# Designing a minibinder against phosphocarrier protein NPr

The target is the bacterial phosphocarrier protein NPr.

Target sequence: MTKCTLKIVNEKGLHARASAKLVEVVEAFDAQAEVAKDGMSASGDSIMGLLMLAASKGTFIDVETSGPDAEALAEALTALVADKFGEGA

Starting binder sequence: GRARELIEEVLDRLEGRDYDRFFERVKDYLSRYFRDPRFQRLVEEIAEVFRRSRDAEEVLERVDEILERYAGDYPEERYEVVLESILYELLELL

Structure prediction before any mutation:
């Protein structure tokens, strides 16, 4: 089980396409992710749940990963968020 | 609210357009970028409401009913966030 806190740095935040990329990364690993903000949480495999978090630029999400690839997934999610979900802005 | 404004803009941009062509663009876009079947169905159901109604209040009521079926235990006040995100995606296709 791995925990980290990630700052949202892309202009659109955790919107539909960003959420889809997060889910895609989660599905590439033999691991699970739980993403939380403001007392709410969502599975890292649910676009709907991630959207409900309303994580905008400048806010933080708490990520907990578990399973055989938990540490690798946490690193990949950290890189994804830092790379602005590949959005250039 | 903001969701209502976005619905009105979708309706405005769809006026006079071929809805079937728009819907095919929506399906193609979803298949390329969103590999979550439940999310795909949600977006498709919302897009279909625009085929049947040009009244923004009726559209809002119908999409709220759809979101309730998909949202599970999430607080109702968060439905608008999801709806706005979906409407922005639809507007990018218009």
């Amino acid at each position: 089980m791995t925990k980290c806190t990630l700052k949202i740095v892309n202009e659109k935040g955790l919107h539909a396409r960003a959420s889809a990329k997060l889910v895609e990364v989660v599905e590439a690993f033999d691991a699970q992710a739980e993403v939380a903000k403001d007392g709410m949480s969502a599975s890292g495999d649910s676009i709907m749940g991630l959207l409900m978090l309303a994580a905008s630029k400048g806010t933080f999400i708490d990520v907990e990963t578990s399973g055989p690839d938990a540490e690798a997934l946490a690193e990949a999610l950290t890189a994804l968020v830092a790379d602005k979900f590949g959005e250039g802005a | 609210g903001r969701a209502r404004e976005l619905i009105e803009e979708v309706l405005d941009r769809l006026e006079g357009r071929d809805y079937d062509r728009f819907f095919e663009r929506v399906k193609d876009y979803l298949s390329r970028y969103f590999r979550d079947p439940r999310f795909q169905r949600l977006v498709e159901e919302i897009a279909e409401v625009f085929r049947r109604s040009r009244d923004a209040e009726e559209v809002l009521e119908r999409v709220d009913e759809i979101l309730e079926r998909y949202a599970g235990d999430y607080p109702e006040e968060r439905y608008e966030v999801v709806l706005e995100s979906i409407l922005y995606e639809l507007l990018e296709l218009l």

The structures and binding changes described here are a computational model's predictions, not experimental observations.

## Helix 4 and the loops

What does Y70F, in helix 4 of the binder, do to the starting design?

It is predicted to leave binding about the same. The binder's Tyr70 only grazes the target's Met48, as does phenylalanine, so the hydroxyl appears to contribute little. The starting design remains the template, the best design so far, on which each candidate is built and against which it is judged.

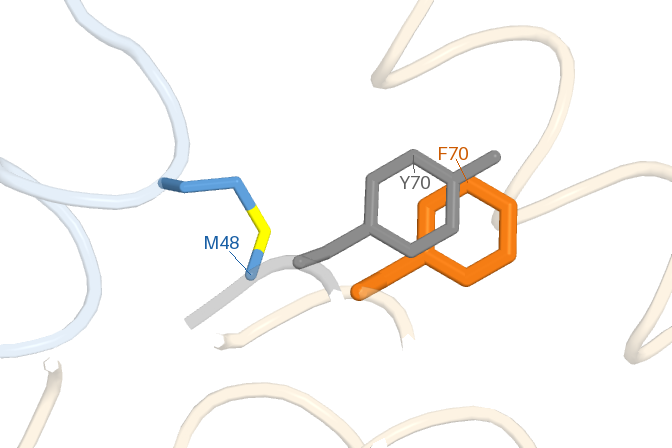
Y70F is shown beside the target's Met48, with the old side chain in gray, the new one in orange and the target in blue. These views use one predicted model apiece and draw its polar contacts as dashes; only those that persist from model to model count as bonds in the text.

How does F34Q, in the binder loop after helix 2, affect binding?

This mutation is predicted to impair binding severely. The binder's Phe34 rests against the target's Ala16, Arg17, Ala20 and Ile47, whereas glutamine finds no lasting partner. The binder's Tyr29 and Tyr33 also lose hold of the target's Arg17, and binder Arg35 loses its salt bridge to target Glu24. New contacts form with the target's Glu27 and Met48 backbone, but binder Arg78 ends up near the like charge of target Lys37. The ring probably anchors this region in a way that a flexible, polar side chain cannot.

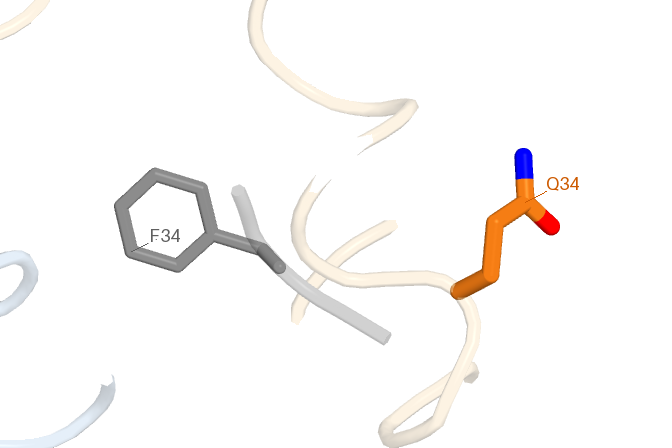
F34Q is shown with the old binder laid onto the new pose and no target residue near enough to draw.

What happens with Y74F+S85M, in the loop before helix 5 and in that helix itself?

The pair is predicted to impair binding greatly. In the template, binder Tyr74 lies against the target's Met40, Gly49 and Met52, and binder Ser85 hydrogen-bonds to the backbone of target Ala16. Methionine cannot replace that hydroxyl and needs more room, but the candidate cannot be placed reliably on the target, and neither mutation can be singled out.

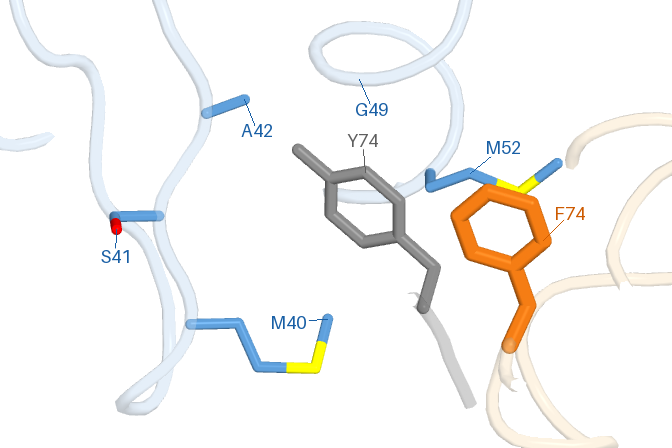
Y74F is shown with the target's Met40, Ser41, Ala42, Gly49 and Met52.

How does a candidate with Y33F+F39K, in helices 2 and 3, fare?

It is predicted to impair binding sharply, and its position on the target is uncertain. The template's Tyr33 leans on target Arg17, while its Phe39 covers the target's Ile47 and Leu51. Putting a charged lysine against those hydrophobic side chains is a plausible cost, although this pair alone does not separate the two mutations.

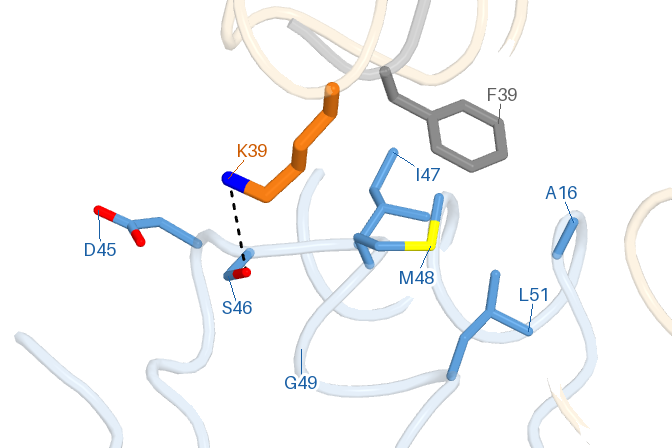
F39K is shown with nearby target residues, including Ile47, Met48 and Leu51.

What follows from D36N+S85A, in the loop after helix 2 and in helix 5?

Predicted binding hardly moves, and the template stays. The binder's Asp36 touches target Ile47 and hydrogen-bonds to its backbone, while asparagine only brushes it. At binder position 85, alanine trades the bond to target Ala16 for contact with target Leu51, and binder Glu89 gains a salt bridge to target Arg17. The gains and losses may cancel.

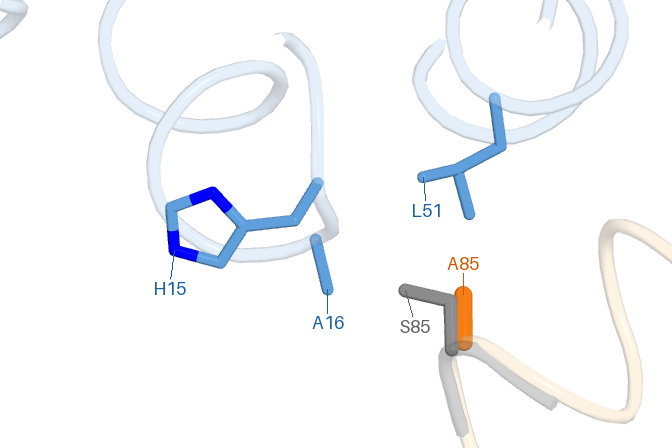
S85A is shown with the target's His15, Ala16 and Leu51.

What does Y33F do on its own?

It is predicted to make little difference to binding and is not kept. Phenylalanine lies against target Arg17 as tyrosine does, and the salt bridge from binder Arg35 to target Glu24 disappears at no evident cost. The hydroxyl seems dispensable, which points to F39K as the likely source of trouble in Y33F+F39K.

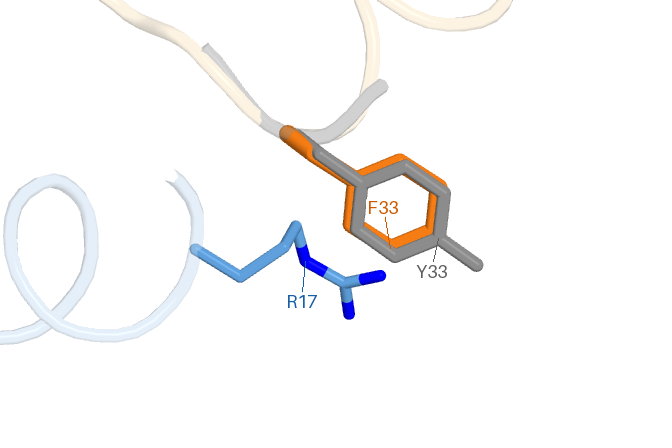
Y33F is shown next to the target's Arg17.

## Around the target's Ile47 to Met52

How does binding respond to Y74Q+V82L, in the loop before helix 5 and in that helix?

Together they are predicted to improve binding, and this candidate becomes the template. The binder's Gln74 keeps only target Met52 from among the tyrosine's partners. Binder Leu82 sits against the target's Met48 and Leu51 without the valine's contact to Met52, and binder Arg38 now reaches Met48 too. Meanwhile, the binder's Pro75, Arg78 and Tyr79 lose contacts with the target's Met40, Leu53 backbone and Met52, respectively. The longer leucine may fit the hydrophobic surface better, or losing the bulky ring may let the loop settle. The contacts do not decide between these readings.

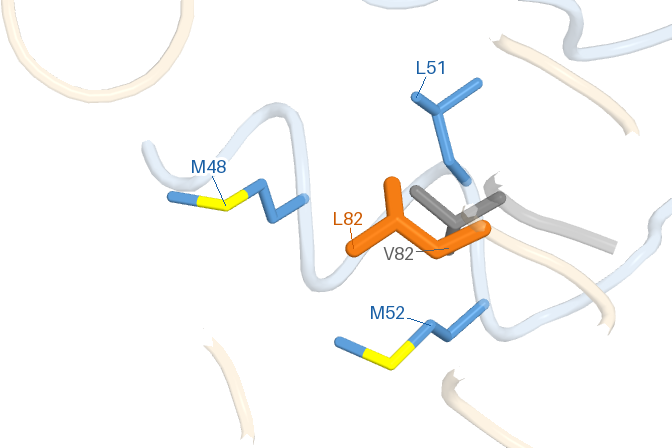
V82L is shown with the target's Met48, Leu51 and Met52.

What comes of Y29F+L82Y, in helices 2 and 5?

These mutations are predicted to impair binding heavily, leaving no dependable model of the complex. The template's Tyr29 lies against target Arg17 and forms a hydrogen bond with it that phenylalanine cannot make. At binder position 82, a large, rigid tyrosine may crowd the target's Met48 and Leu51. Either change, or both, could be responsible.

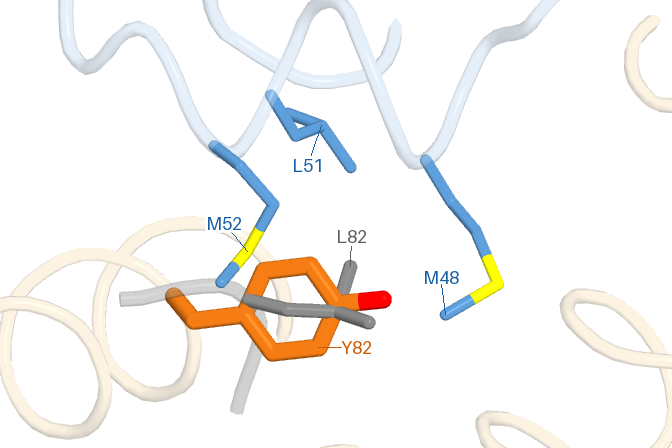
L82Y is shown with the target's Met48, Leu51 and Met52.

What is the effect of D36Q+R78A, in the loop after helix 2 and early in helix 5?

The combination is predicted to improve binding, so both mutations enter the template. Where binder Asp36 now only rests on target Ile47, glutamine keeps that contact and hydrogen-bonds to the backbone of the target's Asp45 and Ile47. Its longer, neutral side chain can both donate and accept hydrogen bonds, which may suit a site beside an acidic residue.

Binder Ala78 still touches target Met52 but gives up the arginine's bond to that backbone and its contact with target Met40. Elsewhere, binder Leu82 gains target Met52, and binder Phe34 loses target Ile47. How the benefit divides between the mutations is unknown.

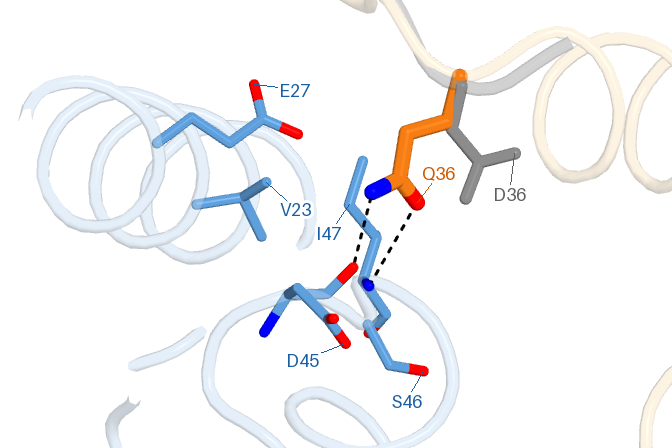
D36Q is shown with the target's Val23, Glu27, Asp45, Ser46 and Ile47.

What does V81A, in helix 5, do to binding?

V81A is predicted to improve binding and is carried forward. Alanine touches the target's Met52 and Ala54 just as valine does, and the binder's Ala71, in helix 4, now reaches Met52 as well. The smaller side chain may let the binder sit closer, and alanine generally suits a helix better than the beta-branched valine.

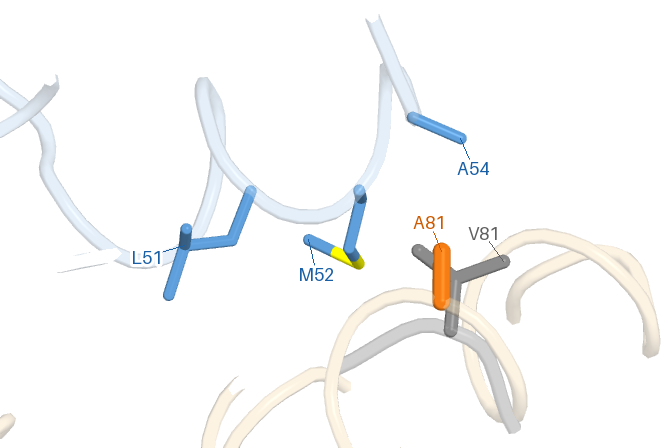
V81A is shown with the target's Leu51, Met52 and Ala54.

## The binder's outer surface and the side facing the target's Arg17

How does E48H+E68L, in the binder's helices 3 and 4, compare with the template?

Binding is predicted to stay much as it is, and neither mutation is adopted. Neither position makes a lasting contact with the target before or after, which probably explains why removing two negative charges matters so little.

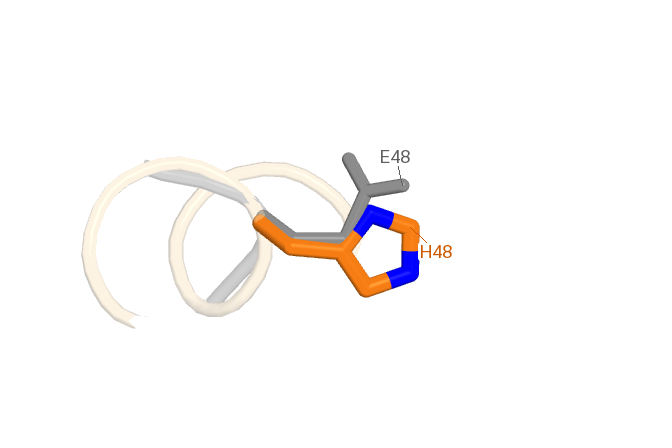
E48H is shown with no target residue close enough to draw.

What happens when Y33E+Y70F alters two of the binder's tyrosines?

The pair is predicted to impair binding strongly. Binder Glu33 only skims the target's Arg17 and Ala20, losing the ring's packing against the arginine without forming a salt bridge. Binder position 70 still grazes target Met48, and binder Phe34 regains target Ile47. Since Y70F alone is neutral in the starting design, Y33E is the likelier cause. Opposite charge seems a poor substitute for an aromatic face here.

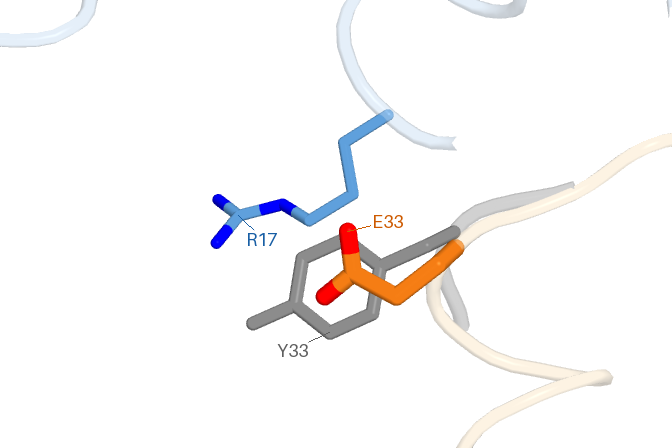
Y33E is shown beside the target's Arg17.

What does S31R+E92D, in helices 2 and 5, bring about?

No real change in binding is predicted, so the template stands. Binder position 31 has no steady partner as either serine or arginine. At binder position 92, aspartate preserves the glutamate's salt bridge to target Lys12, suggesting that either acid can reach the flexible lysine.

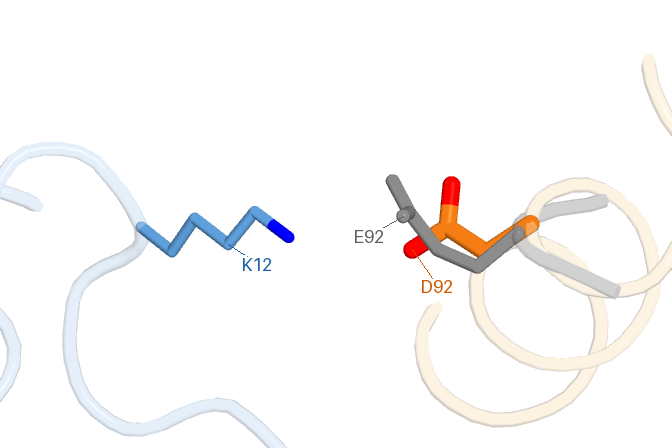
E92D is shown with the target's Lys12.

How does the candidate carrying Y33E+S85N fare?

It is predicted to impair binding, though less drastically than Y33E+Y70F. Binder Glu33 again makes only glancing contact with the target's Arg17 and Ala20. Binder Asn85 keeps the serine's current contact with target Leu51 and adds target His15. The target's Arg17 gains a hydrogen bond from binder Tyr29 and a salt bridge from binder Glu89, while binder Phe34 regains target Ile47. These additions may partly offset the missing ring, but they do not establish that S85N would help alone.

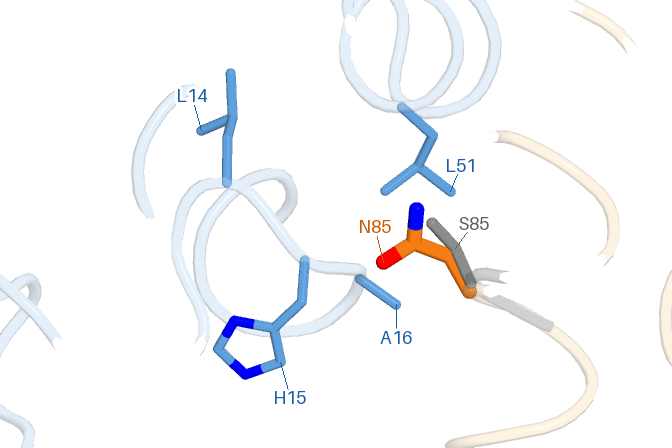
S85N is shown with the target's Leu14, His15, Ala16 and Leu51.

## The two contact loops and their neighboring helices

What results from F34L+Q74I, one mutation in each contact loop?

This candidate is predicted to impair binding severely, and no trustworthy arrangement of the complex emerges. In the template, Phe34 covers the target's Ala16, Arg17 and Ala20, and Gln74 touches target Met52. Together with F34Q, the result suggests that binder position 34 needs the ring's size and flat shape as well as its hydrophobicity, although Q74I may share the blame.

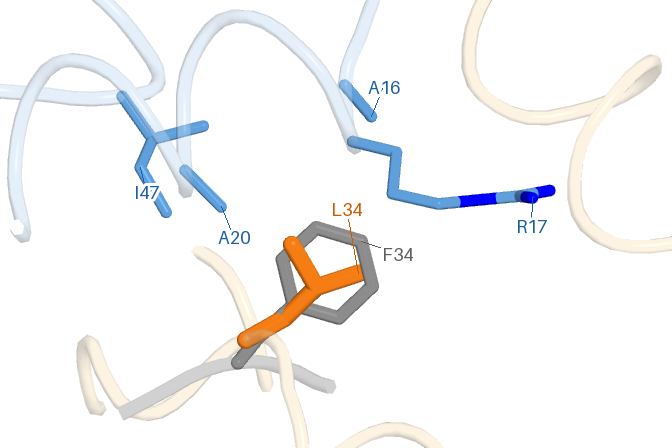
F34L is shown with the target's Ala16, Arg17, Ala20 and Ile47.

How does Y29Q+S85F, in helices 2 and 5, affect binding?

A large impairment is predicted, with the binder's placement left unresolved. Glutamine removes the binder's Tyr29 ring from target Arg17, and phenylalanine adds bulk where the small binder Ser85 meets target Leu51. Crowding would also fit the earlier result with S85M, but both large replacements come with a second mutation, so this remains an inference.

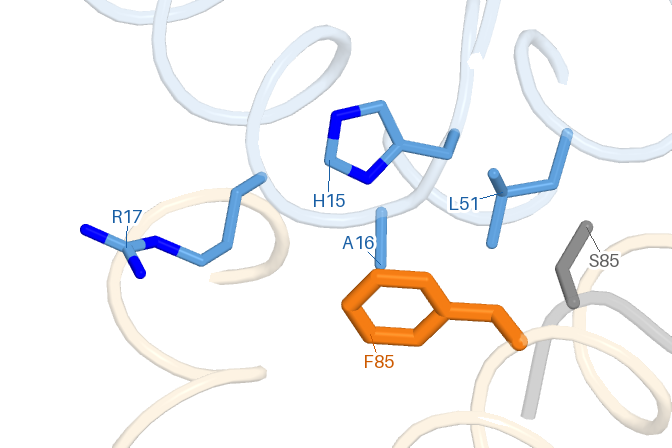
S85F is shown with the variant laid onto the earlier design's pose, near the target's His15, Ala16, Arg17 and Leu51.

What happens when Q36D+Q74Y returns both loops to their starting sequences?

The reversal is predicted to impair binding greatly. Binder Asp36 still touches target Ile47 but lacks the glutamine's bonds to the backbone of the target's Asp45 and Ile47. Binder Tyr74 reaches only target Met52, which binder Ala71 no longer touches, while binder Phe34 regains target Ile47. The lost hydrogen bonds offer a plausible explanation, though the result supports the two glutamines only as a pair.

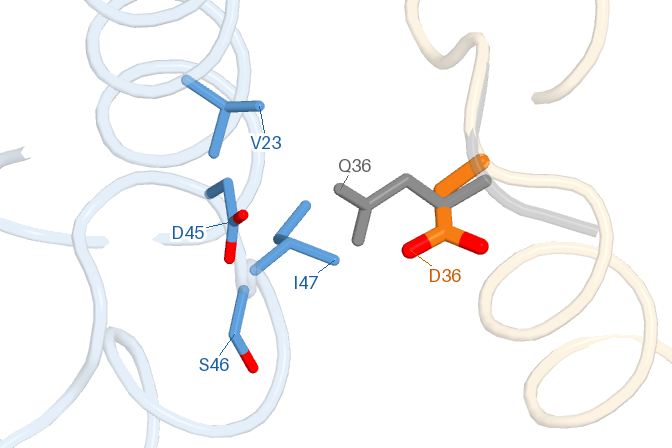
Q36D is shown with the target's Val23, Asp45, Ser46 and Ile47.

## The whole interface

The best design is the template reached with V81A, carrying D36Q+Y74Q+R78A+V81A+V82L. These mutations are predicted to improve binding greatly over the start, and the interface is modelled with confidence.

Final binder sequence: GRARELIEEVLDRLEGRDYDRFFERVKDYLSRYFRQPRFQRLVEEIAEVFRRSRDAEEVLERVDEILERYAGDQPEEAYEALLESILYELLELL

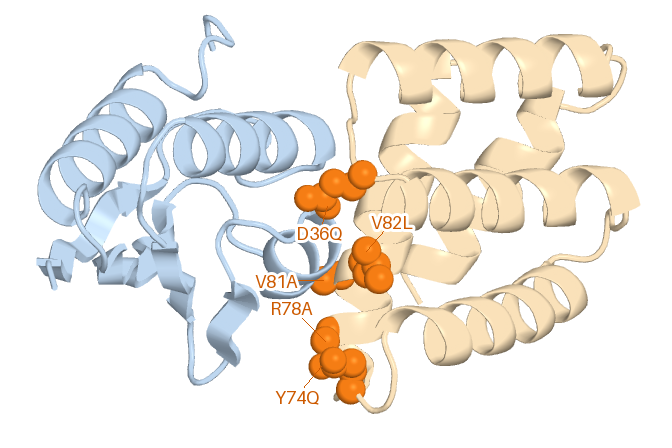
The final complex is shown with the target in pale blue, the binder in pale orange and the side chains that differ from the start as orange spheres.

Around the target's Ala16, Arg17 and Ala20, the predictions favor aromatic binder residues: phenylalanine at 34, tyrosine or phenylalanine at 33 and, less certainly, tyrosine at 29. Over the target's Ile47, Met48, Leu51 and Met52, they favor hydrophobic cover from the binder's Phe39, Leu42 and Leu82, with small side chains at 71, 78 and 81 beside target Met52. Among those alanines, only Ala81 has its benefit isolated.

The favored binder loops carry Gln36, which bonds to the target's backbone, together with Gln74. Binder position 85 appears to suit serine or alanine, and either acid at 92 pairs with target Lys12.

The predictions argue against glutamine at binder position 34, and probably against glutamate at 33 and lysine at 39. Leucine at 34, tyrosine at 82 and bulky residues at 85 also look risky, though that evidence comes only from paired mutations.